# Shaping a minibinder against a TIGR01244 family phosphatase

An arginine stands near the start of a target helix, just past a short loop of cysteine, leucine, serine and glycine. This is the landmark of our site on a TIGR01244 family phosphatase from Hyphomicrobiales. All structures and outcomes here are predictions from models, untested by experiment.

Target sequence, possibly one domain of the protein: MFFFRGSKPSIRKIDDRCSISGQIGVDDVKAIAEAGFKAIVCSRPDNEQSGQPAFADIAREARKHGLAAAHIPVSGFLTQSQAMRFRETMDAVDGPVLVYCLSGARAASLYSTYRK

Starting minibinder, 94 residues: EDILNELTEEDKELYKEVLKDDLSDEEIDKLIDITIKYAKKNEKYKNAADLNMFIGKVFDLAVYTGSVSKIIEAYEEDGEKGYELIEKLLKENQ

The predicted pose of the binder on its target:
């Protein structure tokens, strides 16, 4: 039996393009799609913690609901390549995007670099 | 304050909005200040974006481990003790 944090995530709307949350679970993806999001971006590396949902499982569920899914894992400082991939991901999606990590803090940092 | 502490007010407000169910505004302000001082002392960034990402990582780990209050209290007792807790947090979660 696995535990994961964020099984009932608090999603914070930042602006019309971006909302941020902590860790989500596979069971959260349907509600995220129903809320009108067009993509899910994970900024959290896989295997940071025991019981952490794998991004691949989140992405698989996202595809079932018509959501784009991207993994831009940041474990240290953001590289220029990672920042460009995030920008390209955001620019490719027409509509609101959910960006998540463990508590939302790294997702906030990442989105801050995009807005600048 | 230092030009290298140019986390914008917009950046700080983003952390407060994202973490408002986890931390008070005061805790967020304090941990930002402590983390910037730690990062500066240890040269943990080359530019403002690196600094912001570093702050985000410390917040993620400190919130998850429940150690925000401990870091703040340790820092207020002795700055070096606060930095030691940040260092421990980073090493244990690499």
């Amino acid at each position: 039996m696995f535990f994961f944090r964020g099984s009932k995530p608090s999603i914070r709307k930042i602006d019309d393009r971006c909302s941020i949350s902590g860790q989500i679970g596979v069971d959260d993806v349907k509600a995220i799609a129903e809320a009108g999001f067009k993509a899910i971006v994970c900024s959290r590396p896989d295997n940071e913690q025991s019981g952490q949902p794998a991004f691949a499982d989140i992405a698989r569920e996202a595809r079932k609901h018509g959501l784009a899914a991207a993994h831009i894992p940041v474990s240290g400082f953001l590289t220029q390549s990672q920042a460009m991939r995030f920008r390209e991901t955001m620019d490719a999606v027409d509509g609101p995007v959910l960006v998540y990590c463990l508590s939302g803090a790294r997702a906030a940092s990442l989105y801050s670099t995009y807005r600048k | 304050e230092d030009i290298l502490n140019e986390l914008t007010e917009e950046d700080k407000e983003l952390y407060k909005e994202v973490l408002k169910d986890d931390l008070s505004d005061e805790e967020i302000d304090k941990l930002i200040d402590i983390t910037i001082k730690y990062a500066k002392k240890n040269e943990k960034y080359k530019n403002a974006a690196d600094l912001n990402m570093f702050i985000g990582k410390v917040f993620d780990l400190a919130v998850y481990t429940g150690s925000v209050s401990k870091i703040i209290e340790a820092y207020e007792e002795d700055g070096e003790k606060g930095y030691e807790l940040i260092e421990k947090l980073l090493k244990e979660n690499q």

The binder faces the target mainly with helices 1 and 3. Substitutions are always in the binder, and each variant is compared with the working design, the best so far.

## Leu19Met

Q: Leu19, in helix 1, rests against target Ser103. How does methionine fare there?

A: It is expected to reduce affinity. Met19 lies against target Ala105 instead, and its flexible chain may fit less snugly than branched leucine.

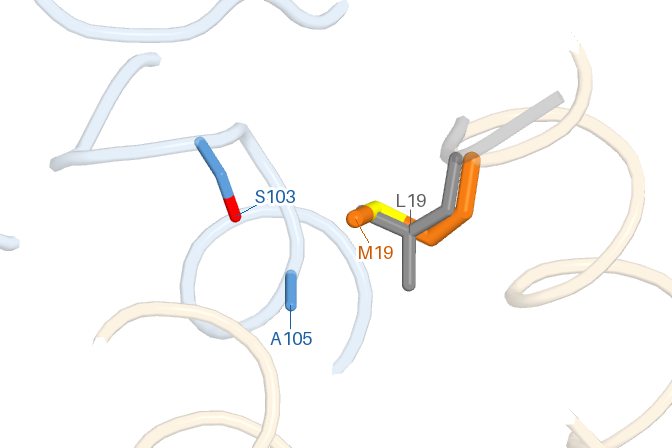
Leu19Met beside target Ser103 and Ala105, with the old side chain gray, the new one orange and target residues blue. These views use one predicted model apiece and draw its polar contacts as dashes; the text follows the consensus of the predictions, so the two can differ.

## Ala49Glu/Asp50Val/Gly56Arg

Q: In helix 3, Ala49 grazes target Thr113, Asp50 lies against target Phe77, and Gly56 skims target Ala105, Arg106 and Ser109. What follows from replacing all three?

A: Expected affinity is greatly reduced, and no reliable binding pose emerges. Arg56 could crowd the target helix and repel its Arg106, but that substitution is not isolated.

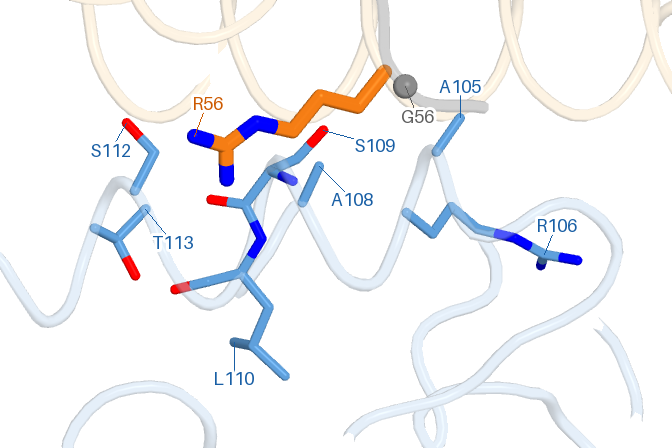
Gly56Arg, laid onto the earlier design's pose, near target Ala105, Arg106 and Ser109.

## Lys44Arg/Asp60Ser/Tyr64His

Q: Loop residue Lys44 brushes target Phe77. In helix 3, Asp60 forms a salt bridge with target Arg106 and hydrogen bonds to target Ser103 and Ala105, while Tyr64 meets target Gln49 and Leu102. What do these substitutions do?

A: They are expected to reduce affinity sharply. The complex cannot be modelled with confidence. Losing the Asp60 carboxylate is a plausible cause, though the other changes may contribute.

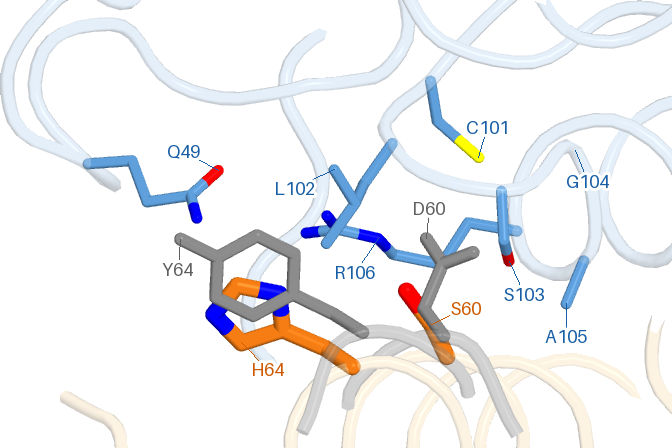
Asp60Ser/Tyr64His with target Gln49, Leu102, Ser103 and Arg106.

## Asp11Pro/Tyr15Gln

Q: In helix 1, Asp11 hydrogen bonds to target Ser112 and pairs with target Lys116. Tyr15 covers target Ala105 and Ala108 and hydrogen bonds to target Ser109. How do proline and glutamine compare?

A: The pair is expected to reduce affinity. Pro11 only grazes target Ser112. Gln15 hydrogen bonds to target Ser109 and the Ala105 backbone but leaves Ala108. The missing ring, or proline's strain on the helix, may be responsible.

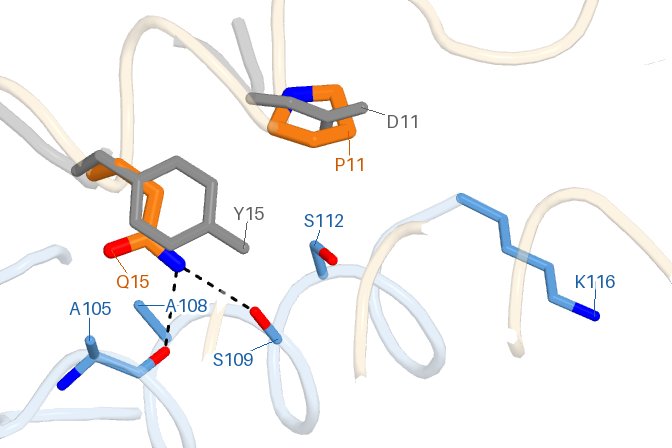
Asp11Pro/Tyr15Gln facing target Ala105, Ala108, Ser109, Ser112 and Lys116.

## Asp50Gln/Asn52Phe

Q: Asp50 touches target Phe77, and Asn52 hydrogen bonds to target Ser109 and Ser112. What happens with larger side chains at both?

A: Together they are expected to enhance affinity, and this becomes the working design. Gln50 adds packing and a backbone hydrogen bond at target Leu78, while Phe52 lies across target Ser109, Ser112 and Lys116. Neutral glutamine may suit the hydrophobic Phe77 loop better than aspartate, but the credit cannot be divided.

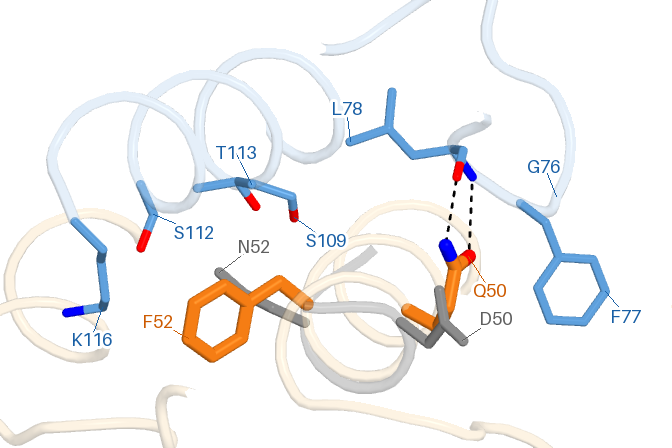
Asp50Gln/Asn52Phe with target Phe77, Leu78, Ser109, Ser112 and Lys116.

## Asp11Ser/Glu17Pro/Lys57Arg

Q: Asp11 engages target Ser112 and Lys116, and Glu17, also in helix 1, brushes target Arg12 and Ile14. Lys57, in helix 3, hydrogen bonds to target Ser75, close to the positive target Arg106. How does this combination do?

A: It is expected to reduce affinity substantially. Ser11 makes no lasting contact, Pro17 just reaches target Arg12, and Arg57 keeps like charges together. Proline may also distort helix 1.

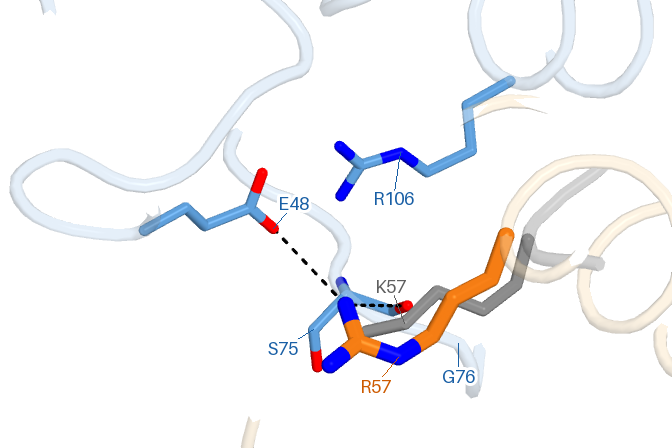
Lys57Arg near target Ser75 and Arg106.

## Lys57Tyr

Q: Lys57 still hydrogen bonds to target Ser75, beside target Arg106. What does tyrosine do here?

A: This single substitution is expected to enhance affinity and is carried forward. Tyr57 lies against target Ser75, Gly76 and Arg106. Removing charge repulsion and adding a flat ring probably outweigh the lost hydrogen bonds and Gln50's lost hold on target Leu78.

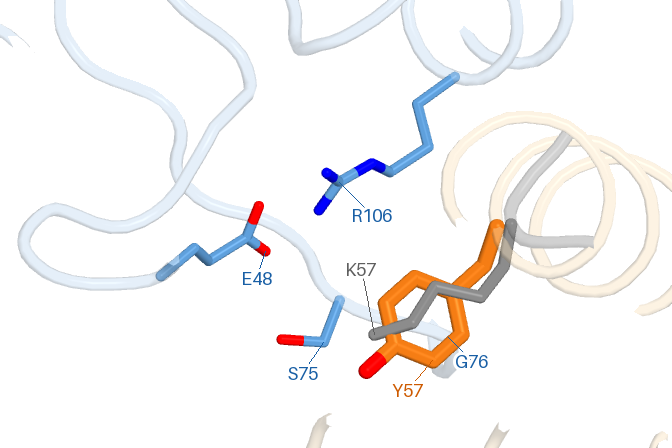
Lys57Tyr beside target Ser75, Gly76 and Arg106.

## Asp11Glu/Tyr15Phe/Phe52Asn

Q: Asp11 bonds with target Ser112 and Lys116, Tyr15 with target Ser109 while touching Ala108, and Phe52 rests on target Ser109 and Lys116. What comes of changing them together, with position 52 returning to asparagine?

A: Expected affinity is enhanced, and all three enter the working design. Glu11 merely brushes target Ser112, Phe15 covers target Ala105 and Ala108, and Asn52 adds a hydrogen bond to target Ser109. Gln50 regains target Leu78. A nonpolar ring may suit the alanines, though no substitution is isolated.

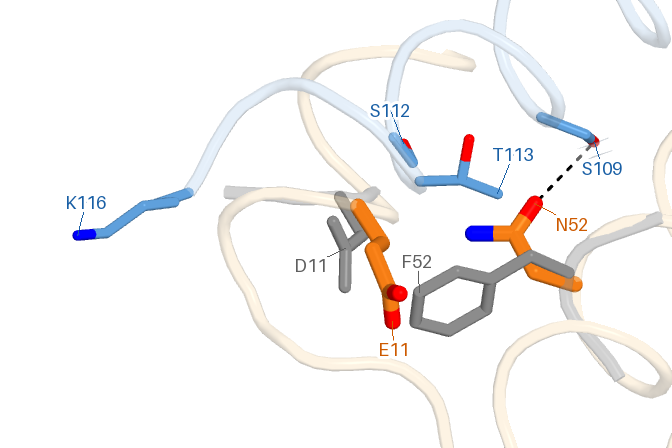
Asp11Glu/Phe52Asn near target Ser109, Ser112 and Lys116.

## Leu14Val/Gly56His/Asp60Leu

Q: Leu14, in helix 1, sits against target Ile14 and Ala108. Gly56 skims the target helix, and Asp60 bonds with the target's Leu102 to Arg106 stretch. How do these replacements fare?

A: They are expected to reduce affinity severely, leaving no dependable pose. Leucine cannot make aspartate's polar bonds, histidine may crowd the helix, and valine has less reach. Any of these could matter.

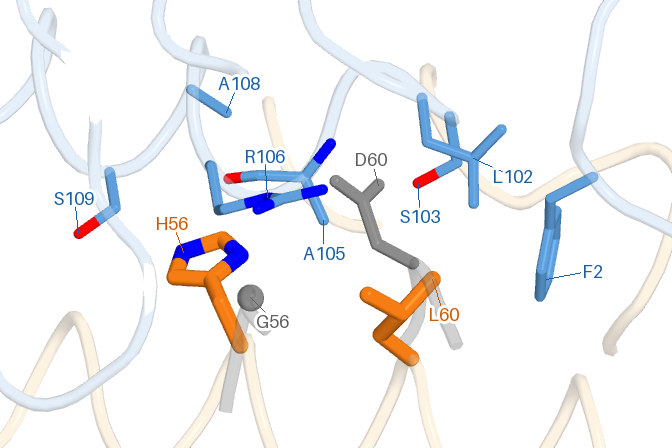
Gly56His/Asp60Leu with target Leu102, Ser103, Ala105, Arg106 and Ser109.

## Met53Thr/Phe59Val/Asn93Asp

Q: In helix 3, Met53 nestles among target Val74, Leu78, Arg106, Ser109 and Leu110, and Phe59 grazes target Ser103 and Ala105. Asn93, in helix 5, brushes target Gln49. What is the combined effect?

A: Expected affinity is strongly reduced. Thr53 retains only target Leu78, Val59 touches target Ala105, and Asp93 brings a negative charge near target Glu48. Underfilling the hydrophobic pocket at position 53 is a likely contributor.

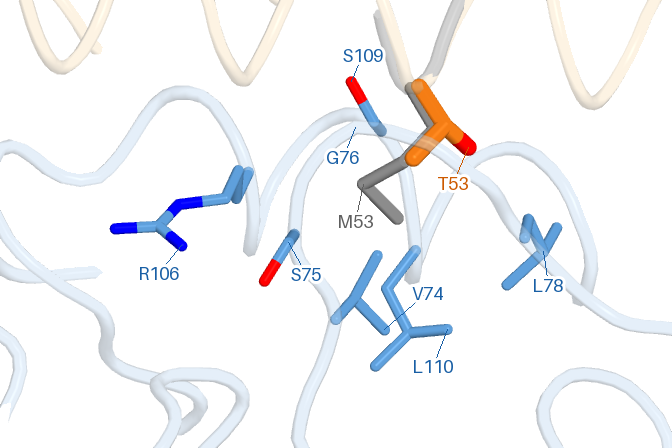
Met53Thr among target Val74, Leu78, Arg106, Ser109 and Leu110.

## Leu19Ile/Asp21Pro/Asn52Glu

Q: Leu19 now rests on target Ala105. Asp21, in helix 1, hydrogen bonds to target Ser10 and pairs with target Arg12, while Asn52 bonds to target Ser109. What do these changes bring?

A: The variant is expected to reduce affinity by a wide margin. Ile19 scarcely reaches target Ala105, and Pro21 has no stable partner. Glu52 gains a hydrogen bond to target Ser112 and a salt bridge to target Lys116, which apparently cannot offset the losses.

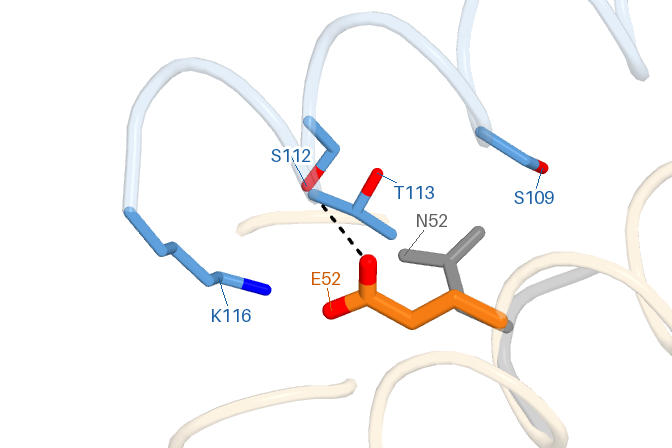
Asn52Glu near target Ser109, Ser112 and Lys116.

## Glu17Phe/Val18Ala

Q: Glu17 lightly touches target Arg12 and Ile14, and neighbouring Val18 fits against target Ile20 and Gly104. What happens when one grows and the other shrinks?

A: The pair is expected to reduce affinity considerably. Phe17 lies along target Arg12 and Lys13, but Ala18 makes only glancing contacts, and Phe15 loses target Ala108. A gap left at position 18 may be the main cost.

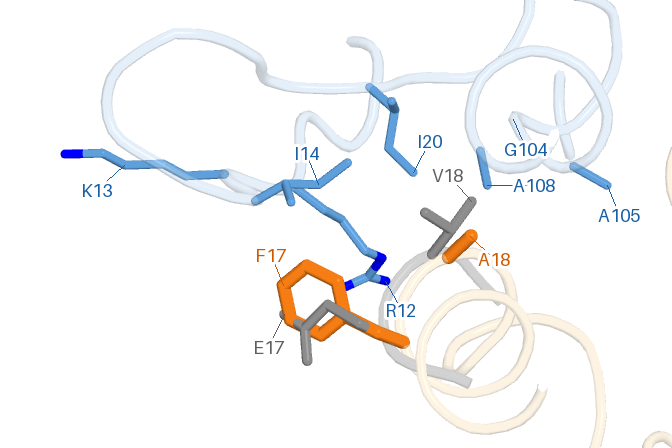
Glu17Phe/Val18Ala with target Arg12, Lys13, Ile20 and Gly104.

## Leu14Phe

Q: Leu14 contacts target Ile14 and Ala108. How does a ring fare there?

A: Phenylalanine is expected to reduce affinity. It additionally reaches target Ile20, Tyr111 and Arg115, but Phe15 loses target Ala108. The extra bulk may shift helix 1, so broader contact need not mean better fit.

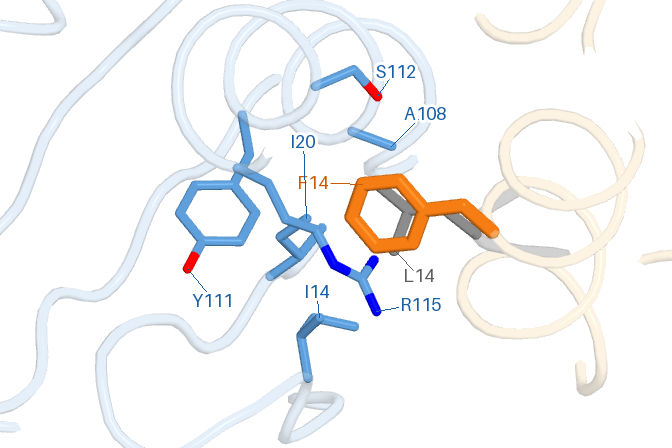
Leu14Phe among target Ile14, Ile20, Ala108, Tyr111 and Arg115.

## Lys20Gln/Ala49Gly

Q: Lys20, in helix 1, lies against the similarly charged target Arg12, and Ala49 grazes target Leu78 and Thr113. What do glutamine and glycine change?

A: Expected affinity is about the same, so the working design stands. Gln20 keeps the contact without the charge, and Gly49 still brushes target Leu78. Both positions may be peripheral, or their effects may cancel.

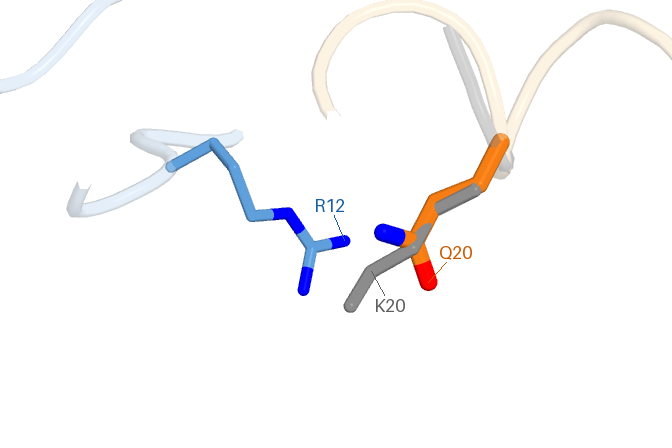
Lys20Gln beside target Arg12.

## Lys20Arg/Asp60Asn

Q: Lys20 adjoins target Arg12, while Asp60 pairs with target Arg106 and hydrogen bonds to the preceding loop. How do close chemical relatives perform?

A: They are expected to reduce affinity. Arg20 behaves much like lysine. Asn60 keeps hydrogen bonds to target Ser103 and Ala105 but loses the salt bridge and the bond to the target's Leu102 backbone. The missing negative charge is the likelier cause.

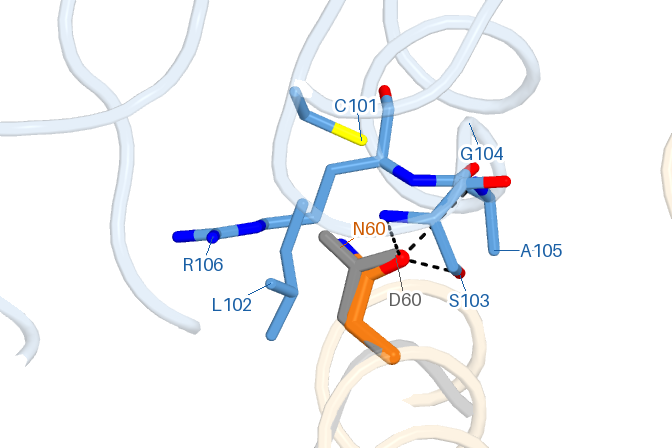
Asp60Asn with target Leu102, Ser103, Ala105 and Arg106.

## Lys20Glu

Q: Lys20 places a positive charge against target Arg12. What does reversing it do?

A: It is expected to leave affinity essentially unchanged and is not kept. Glu20 forms a salt bridge with target Arg12, while Asp21 loses its hydrogen bond to target Ser10. Since Asp21 already pairs with that arginine, another acid may add little.

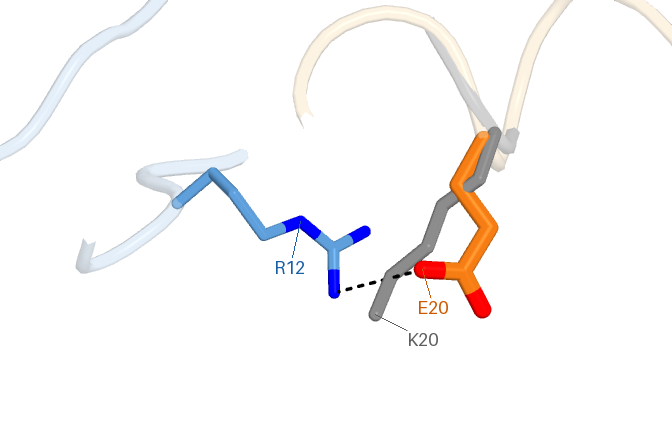
Lys20Glu beside target Arg12.

## Gly56Ser/Tyr57Gly

Q: Gly56 skims target Ala105, Arg106 and Ser109, and Tyr57 covers target Ser75, Gly76 and Arg106. What results from moving the glycine along by one?

A: Expected affinity is heavily reduced. Ser56 presses on target Ala105 and Arg106 and hydrogen bonds to target Ser109, while Gly57 hardly reaches target Arg106. Asp60 also loses its bond to the target's Leu102 backbone. The lost ring, crowding at 56 or a floppier helix could each contribute.

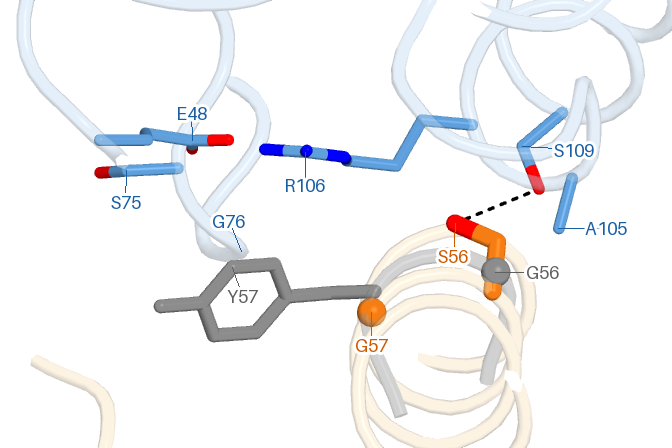
Gly56Ser/Tyr57Gly near target Ser75, Gly76, Ala105, Arg106 and Ser109.

## Tyr57Trp

Q: Tyr57 rests on target Ser75, Gly76 and Arg106. How does a larger ring compare?

A: No clear change in affinity is expected, and tyrosine stays. Trp57 keeps those contacts and extends to target Glu48. Either ring seems to cover the useful surface.

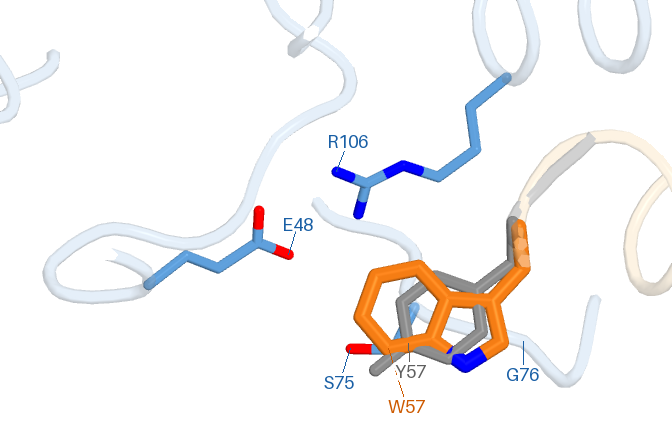
Tyr57Trp with target Glu48, Ser75, Gly76 and Arg106.

## Glu17Asp/Phe59His

Q: Glu17 grazes target Arg12 and Ile14, and Phe59 grazes target Ser103 and Ala105. What do aspartate and histidine do?

A: Expected affinity holds roughly level, and neither is adopted. Residue 17 gains a backbone hydrogen bond with target Arg12, and His59 just touches target Ala105. Both side chains probably lie at the interface's margin.

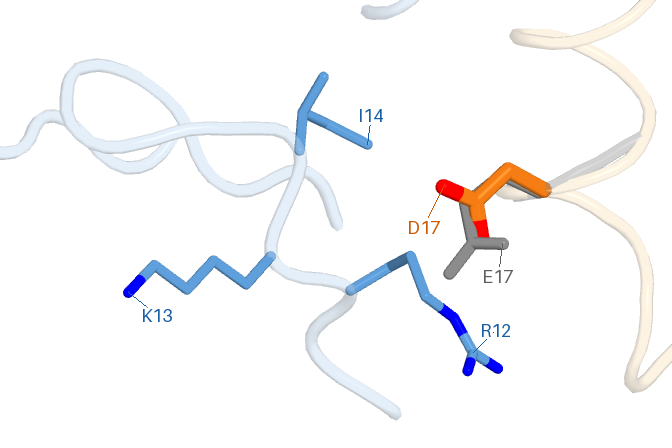
Glu17Asp near target Arg12, Lys13 and Ile14.

## The resulting design

The best design carries Asp11Glu/Tyr15Phe/Asp50Gln/Lys57Tyr, with Asn52 restored. It is expected to enhance affinity greatly over the start, and its interface is predicted with confidence.

Its sequence: EDILNELTEEEKELFKEVLKDDLSDEEIDKLIDITIKYAKKNEKYKNAAQLNMFIGYVFDLAVYTGSVSKIIEAYEEDGEKGYELIEKLLKENQ

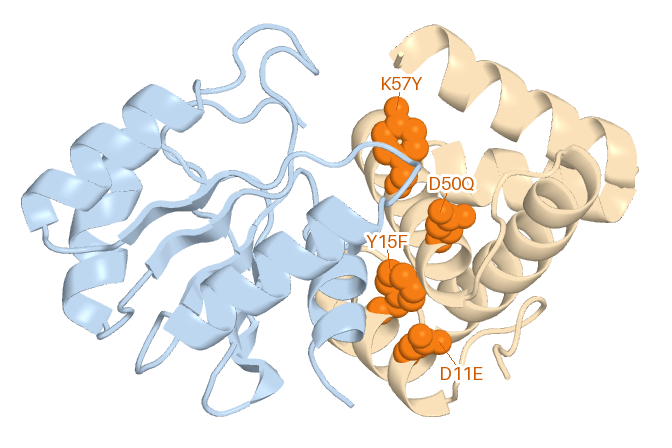
The whole final complex, with the target pale blue, the binder pale orange and side chains that differ from the start as orange spheres.

## What this target wants from a binder

On helix 3, the predictions favor Asp60 facing target Arg106 and its preceding loop, a long hydrophobic Met53 in the pocket of target Val74, Leu78 and Leu110, and tyrosine or tryptophan at 57. Gly56 leaves room for the target helix. Gln50 meets target Phe77 and Leu78, Asn52 bonds to target Ser109, and Val63 and Tyr64 flank target Ser103 and Leu102.

On helix 1, they favor well-fitted nonpolar side chains: Leu14, Phe15, Val18 and Leu19 against target Ile14, Ile20, Ala105 and Ala108. Asp21 supplies an acid for target Arg12, while position 20 tolerates either charge.

The predictions argue against a positive charge beside target Arg106, a neutral residue at 60, extra bulk at 14 or 56, small residues at 18, 53 or 57, and proline in helix 1. Most of these warnings rest on combined substitutions, so they are less certain than the single-substitution results at 14, 19, 20 and 57.